# Mutations in a nanobody designed against catechol-2,3-dioxygenase

The target was catechol-2,3-dioxygenase: MAISRLNHAVLYVRDAERSAAFYRDVLGFRVVMAMGGRAVFLQAPDSTNDHDLGLFSIGDAAAASPAGRASVGLYHLAWEVRTLADLATVRDDLTAAGALVGASDHGTTKSLYGQDPDGLEFEIVWLIPADRIDDAILQAKTTIRPLDLDAEIARFGADTLGGIGISVRA

Starting nanobody, numbered sequentially rather than by an antibody scheme: QLQLVESGGGLVQAGGSLRLSCTASGSTKRMGWFRQGPGKEREFVAVIFGSGSYTYYVDSVKGRFTISRDNAKNTLYLQMNSLKSEDTAVYYCAARPRPTSGGFDYWGKGTRVTVSS

All structures and effects on binding were computed, and none was measured in an experiment.

## 1. Binder positions 30 and 101

The first variant had tyrosine in place of Arg30 and arginine in place of Ser101, and was predicted to improve binding greatly over the starting design. In the binder's first complementarity-determining region (CDR1), Arg30 had formed a salt bridge with target Asp93 and rested against target Ala96. Tyr30 gave up the bridge but stayed against the alanine, whose methyl group suits an aromatic ring.

In CDR3, Ser101 had made no stable contact, whereas Arg101 grazed the helical target residues Ala85 and Thr89. These modest changes did not explain so large a gain, and neither mutation could be credited alone. The variant became the current lead.

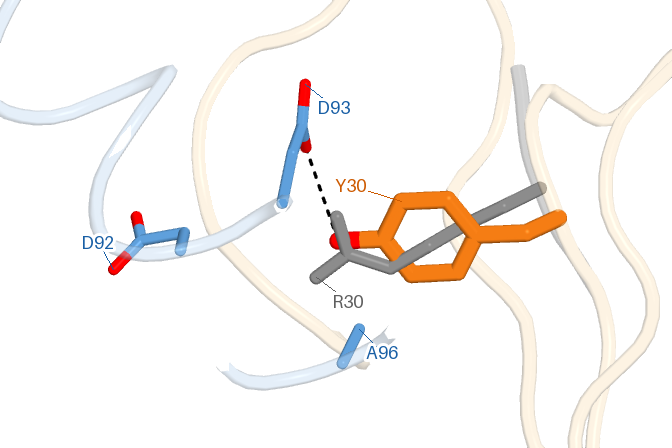
Tyrosine (orange) in place of binder Arg30 (gray), with target Asp92, Asp93 and Ala96 (blue). In every panel, a dashed line is a polar contact in that particular model; only those that persist from model to model count as bonds in the text.

## 2. Binder positions 54 and 96

Asparagine in place of Tyr54, with tyrosine in place of Arg96, was predicted to impair binding severely. In the current lead, Tyr54 of CDR2 lay against the helical target residues Ala21, Phe22, Val26 and Ala97, and hydrogen-bonded to the backbone of the last. Arg96 of CDR3 formed a salt bridge with target Asp93.

The variant could not be placed reliably on the target, so its contacts were unknown. Losing a ring from a nonpolar patch, a charge beside an aspartate, or both may have been responsible. Neither mutation was kept.

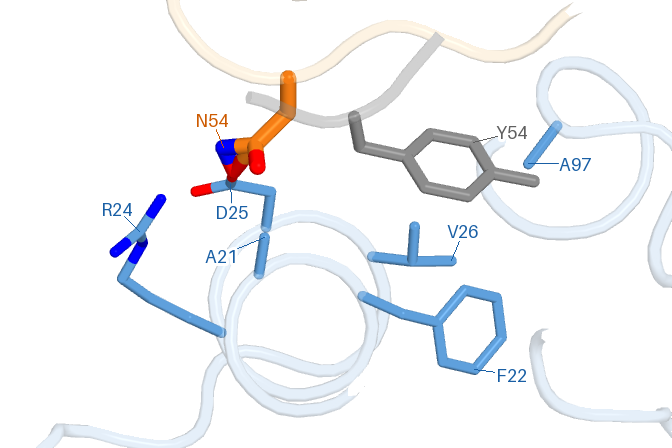
Asparagine in place of binder Tyr54, with target Ala21, Phe22, Arg24, Asp25, Val26 and Ala97.

## 3. Binder positions 30 and 103

This variant carried isoleucine in place of Tyr30 and asparagine in place of Gly103. The pair was predicted to impair binding and was dropped. Whereas Tyr30 had rested on target Ala96, Ile30 only brushed target Asp93, and Asn103 lacked the glycine's faint contact with target Asp92.

Elsewhere, binder Arg96 gained contact with target Asp92, but binder Phe104 came away from target Ala96. That alanine thus lost two aromatic neighbours, a plausible cause of the decline.

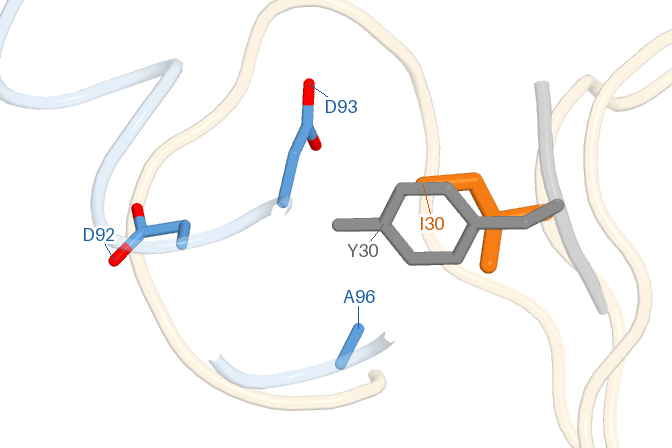
Isoleucine in place of binder Tyr30, with target Asp92, Asp93 and Ala96.

## 4. Binder positions 29 and 49

With aspartate in place of Lys29 and methionine in place of Phe49, predicted binding was strongly impaired. Lys29 had formed a salt bridge with target Asp93, while Phe49 of CDR2 had spanned two helical segments of the target, at Asp25 and Val26 and at Ala96 and Ala97.

No dependable model of the new complex emerged. An aspartate would be expected to repel target Asp93, and flexible methionine may have been a poor substitute for a flat ring. The current lead was retained.

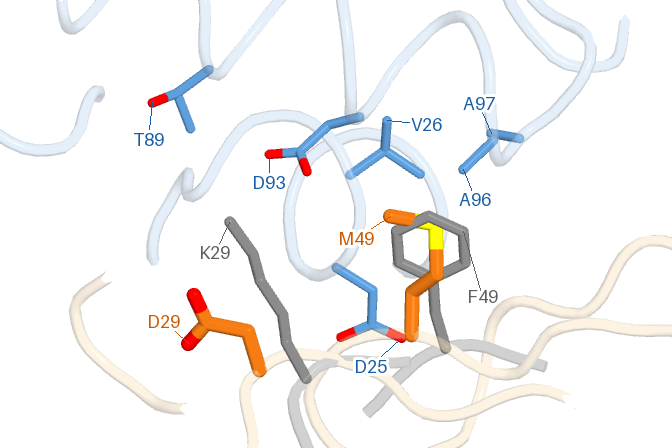
Methionine in place of binder Phe49 and aspartate in place of Lys29, with target Asp25, Val26, Thr89, Asp93, Ala96 and Ala97.

## 5. Binder positions 54 and 101

Alanine in place of Tyr54 and lysine in place of Arg101 were together predicted to impair binding greatly, and were not carried forward. Alanine could supply neither the tyrosine's broad nonpolar surface nor its hydroxyl group. Lysine preserved the charge of a residue that had only skimmed target Ala85 and Thr89. The missing ring therefore seemed the likelier cause, although the variant's position on the target was too uncertain to show new contacts.

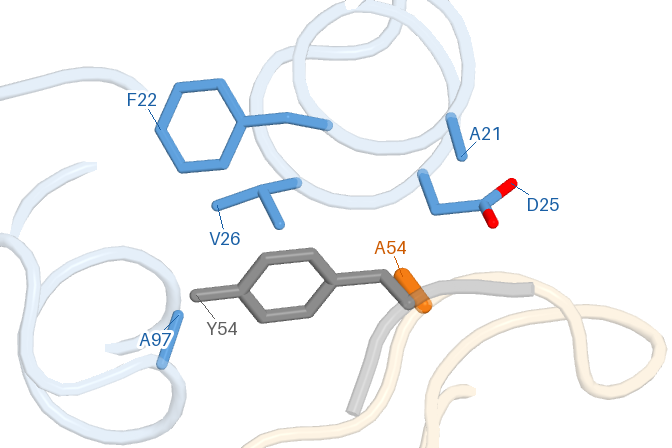
Alanine in place of binder Tyr54, with target Ala21, Phe22, Asp25, Val26 and Ala97.

## 6. Binder positions 47 and 51

Tyrosine in place of Val47 was combined with glycine in place of Ser51. A large impairment of binding was predicted, and the current lead stood. Both original residues had made only marginal contacts, Val47 with target Ala96 and Ala97, and Ser51 with target Arg24 and Asp25.

Such light contacts did not account for the result, and the variant had no well-defined bound arrangement. Tyrosine may have crowded the interface, or glycine may have loosened CDR2.

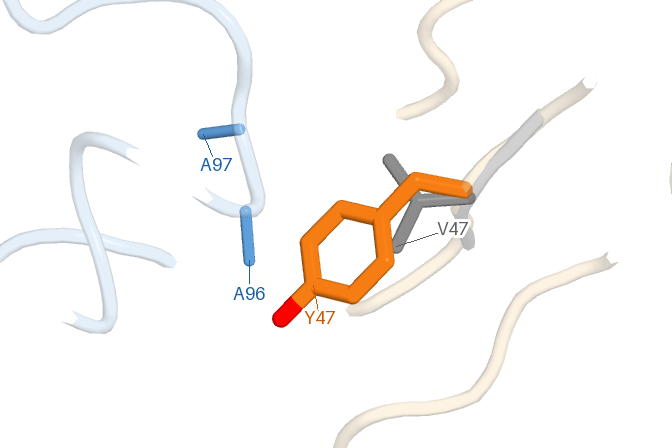
Tyrosine in place of binder Val47, overlaid on the current lead's pose, with target Ala96 and Ala97.

## 7. Binder positions 49 and 54

The next variant, with leucine in place of Phe49 and isoleucine in place of Tyr54, was predicted to impair binding sharply. Both rings had pressed against target Val26 and Ala97, and without them the binder could not be positioned with confidence. Because the replacements were also hydrophobic, nonpolar character alone appeared insufficient at one or both sites. The variant was set aside.

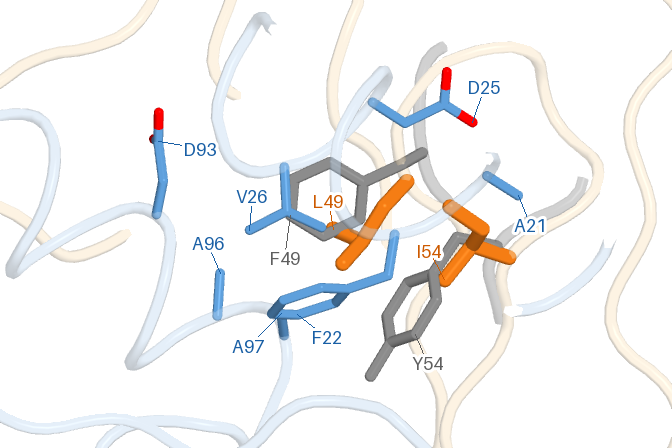
Leucine in place of binder Phe49 and isoleucine in place of Tyr54, overlaid on the current lead's pose, with target residues including Phe22, Val26, Ala96 and Ala97.

## 8. Binder positions 53 and 54

For alanine in place of Ser53 and glutamate in place of Tyr54, the prediction was severely impaired binding. Ser53 had lightly touched target Ala21, Arg24 and Asp25, while Tyr54 had covered the adjoining nonpolar patch. The new contacts could not be established, but glutamate would have brought a negative charge onto that patch and near target Asp25, probably an unfavorable setting. Both mutations were discarded.

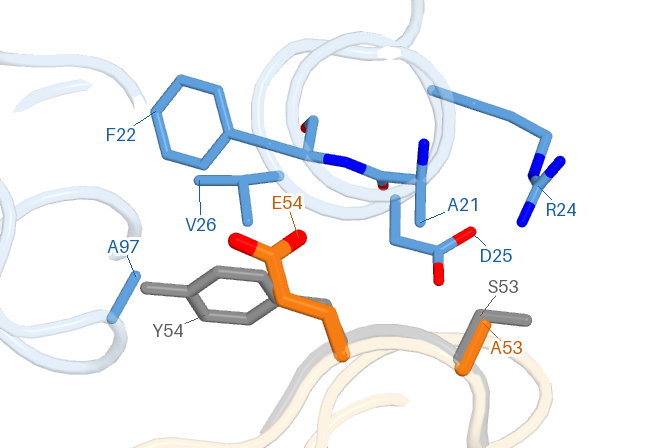
Glutamate in place of binder Tyr54 and alanine in place of Ser53, overlaid on the current lead's pose, with target Ala21, Phe22, Arg24, Asp25, Val26 and Ala97.

## 9. Binder positions 49 and 96

Isoleucine in place of Phe49, paired with tyrosine in place of Arg96, was predicted to impair binding heavily. The mutations removed the ring lying across target Asp25, Val26, Ala96 and Ala97, along with a positive partner of target Asp93. Either loss could have mattered, and no credible model of the complex was available to separate them. The current lead was unchanged.

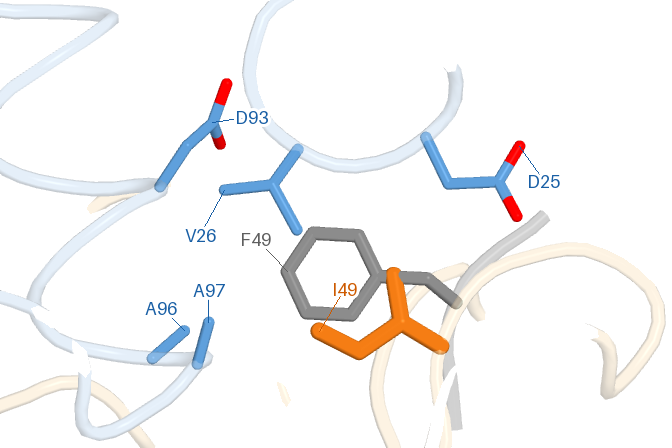
Isoleucine in place of binder Phe49, with target Asp25, Val26, Asp93, Ala96 and Ala97.

## 10. Binder positions 49 and 96

Leucine in place of Phe49 came with glutamate in place of Arg96. Predicted binding was again greatly impaired, and the variant was not kept. Leucine offered less flat surface for target Val26, Ala96 and Ala97, and glutamate reversed the charge that had paired with target Asp93. Poorer packing and repulsion were reasonable inferences, though the binder's placement remained unresolved.

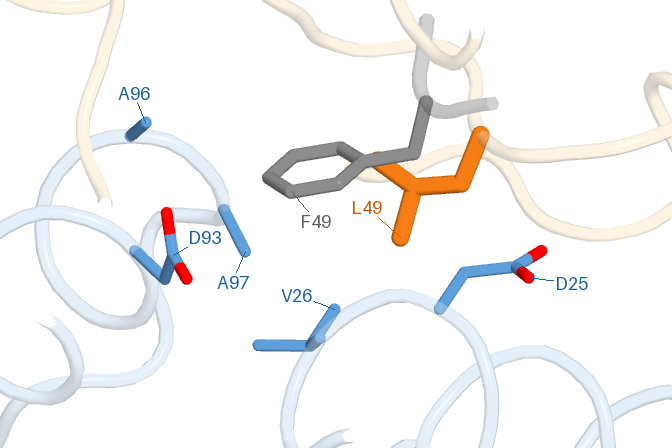
Leucine in place of binder Phe49, with target Asp25, Val26, Asp93, Ala96 and Ala97.

## 11. Binder positions 49 and 54

Introducing asparagine in place of Phe49 and phenylalanine in place of Tyr54 was predicted to impair binding strongly. Asparagine put a small polar group where a ring had met a mostly nonpolar target surface. Phenylalanine kept the ring at position 54 but lacked the hydroxyl, the probable hydrogen-bond donor to the backbone of target Ala97.

The modelled complex was unreliable, and the pairing left open whether phenylalanine alone would be tolerated. The current lead remained.

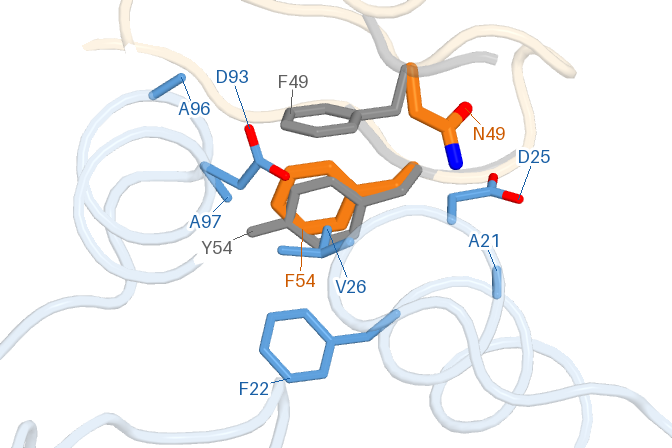
Phenylalanine in place of binder Tyr54 and asparagine in place of Phe49, overlaid on the current lead's pose, with target residues including Phe22, Val26, Ala96 and Ala97.

## 12. Binder positions 49 and 56

With tyrosine in place of Phe49 and histidine in place of Tyr56, binding was predicted to be severely impaired. Tyr56 had lain against target Ala97 and the neighbouring loop residue Gly98, and Phe49 had also contacted that alanine.

No trustworthy bound structure was obtained, even though both replacements were aromatic. The added hydroxyl at position 49 may have been hard to bury, or the smaller, more polar histidine may have fitted poorly. Neither mutation was adopted.

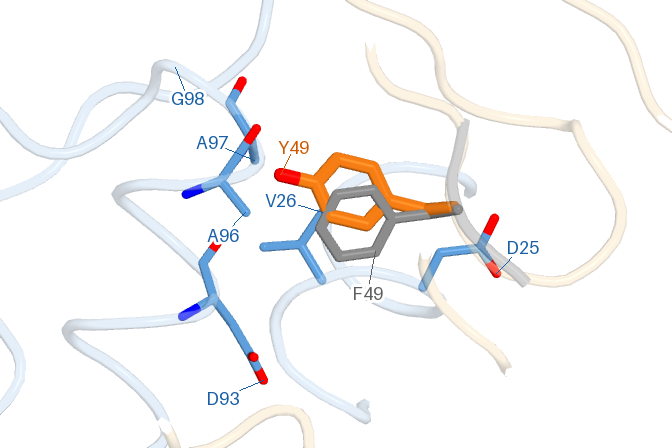
Tyrosine in place of binder Phe49, overlaid on the current lead's pose, with target Asp25, Val26, Asp93, Ala96, Ala97 and Gly98.

## 13. Binder positions 53 and 100

Glycine in place of Ser53, with serine in place of Thr100, was predicted to improve binding. Gly53 grazed target Ala21, Arg24 and Asp25 just as the serine had, and neither residue at position 100 made a lasting contact. These contacts offered no explanation, although glycine might have eased the CDR2 turn beside binder Tyr54. Both mutations passed into the current lead.

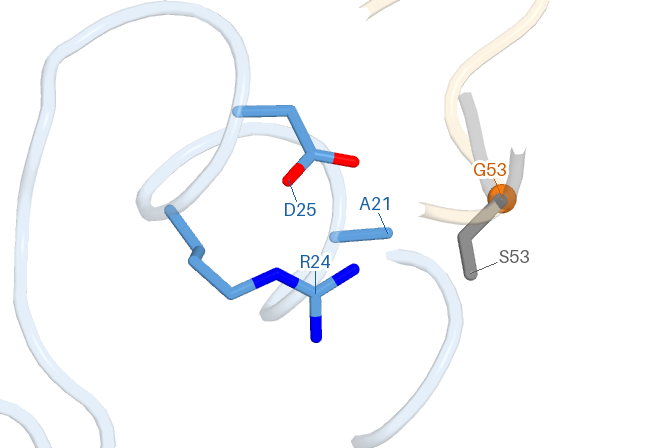
Glycine in place of binder Ser53, with target Ala21, Arg24 and Asp25.

## 14. Binder positions 52 and 101

Asparagine in place of Gly52 and isoleucine in place of Arg101 were predicted to impair binding relative to the current lead, and were dropped. Position 52 had no consistent contact before or after, while Ile101 lost the arginine's light touch on target Thr89. A long, positive side chain may have suited this acidic part of the target, but an effect of Asn52 on the shape of CDR2 could not be excluded.

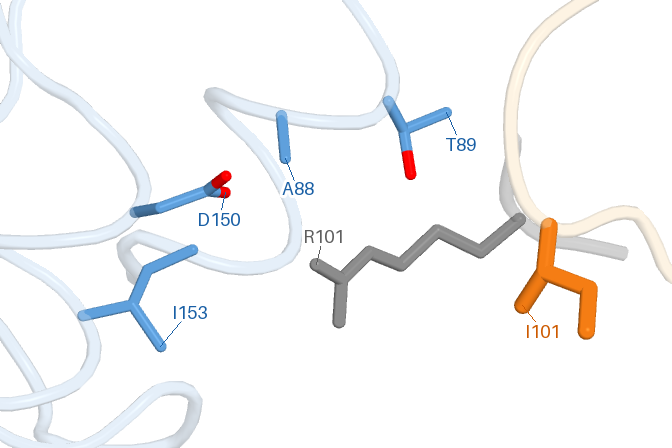
Isoleucine in place of binder Arg101, with target Ala88, Thr89, Asp150 and Ile153.

## 15. Binder positions 99 and 105

This variant carried tyrosine in place of Pro99 and alanine in place of Asp105. The pair was predicted to improve binding and was kept. Neither CDR3 position engaged the target steadily before or after, but other contacts shifted. Binder Arg101 gained a salt bridge with target Asp86 and a hydrogen bond to target Thr89, and binder Tyr30 gained a hydrogen bond to target Asp93.

In exchange, binder Phe49 lost a contact it had made with target Asp93 in the preceding lead, and binder Gly102 lost a backbone hydrogen bond to target Asp92. Removing a rigid proline, a negative charge or both may have let CDR3 settle differently.

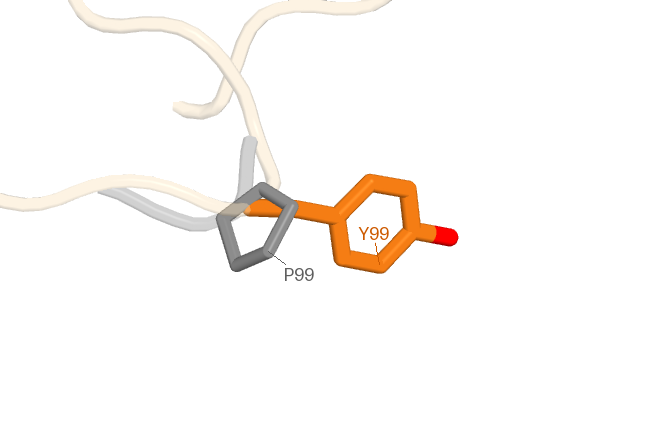
Tyrosine in place of binder Pro99, with no target residue near enough to be drawn.

## The best design and what the target favored

Variant 15 was the best overall, and was predicted to improve binding greatly over the start, with a confidently modelled interface. It carried Tyr30, Gly53, Tyr99, Ser100, Arg101 and Ala105.

Final sequence: QLQLVESGGGLVQAGGSLRLSCTASGSTKYMGWFRQGPGKEREFVAVIFGSGGYTYYVDSVKGRFTISRDNAKNTLYLQMNSLKSEDTAVYYCAARPRYSRGGFAYWGKGTRVTVSS

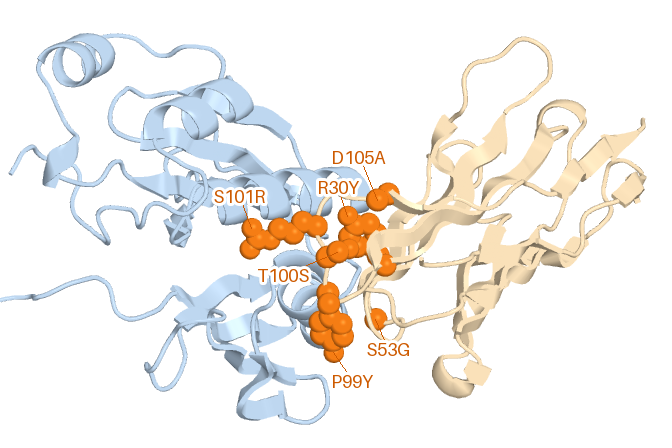
The final complex, with the target in pale blue, the binder in pale orange and the side chains that differ from the start as orange spheres.

The predictions favored aromatic side chains over the target's largely nonpolar patch of Ala21, Phe22, Val26, Ala96 and Ala97. Binder Phe49 and Tyr54 covered its centre, with Tyr54 also hydrogen-bonding to target Asp25 and Ala97, and binder Tyr30, Tyr56 and Phe104 extended the cover. The adjacent acidic surface favored long, positive side chains: binder Lys29 and Arg96 for target Asp93, and binder Arg101 for target Asp86.

The predictions disfavored every variant that replaced binder Phe49 or Tyr54, removed the positive charge at 29 or 96, or put isoleucine at 30 or 101, as well as the pairing of a bulky residue at 47 with glycine at 51. Since all mutations came in pairs, these preferences remained inferences. The favored course was to preserve the central rings and their flanking positive charges while varying the loop positions around them.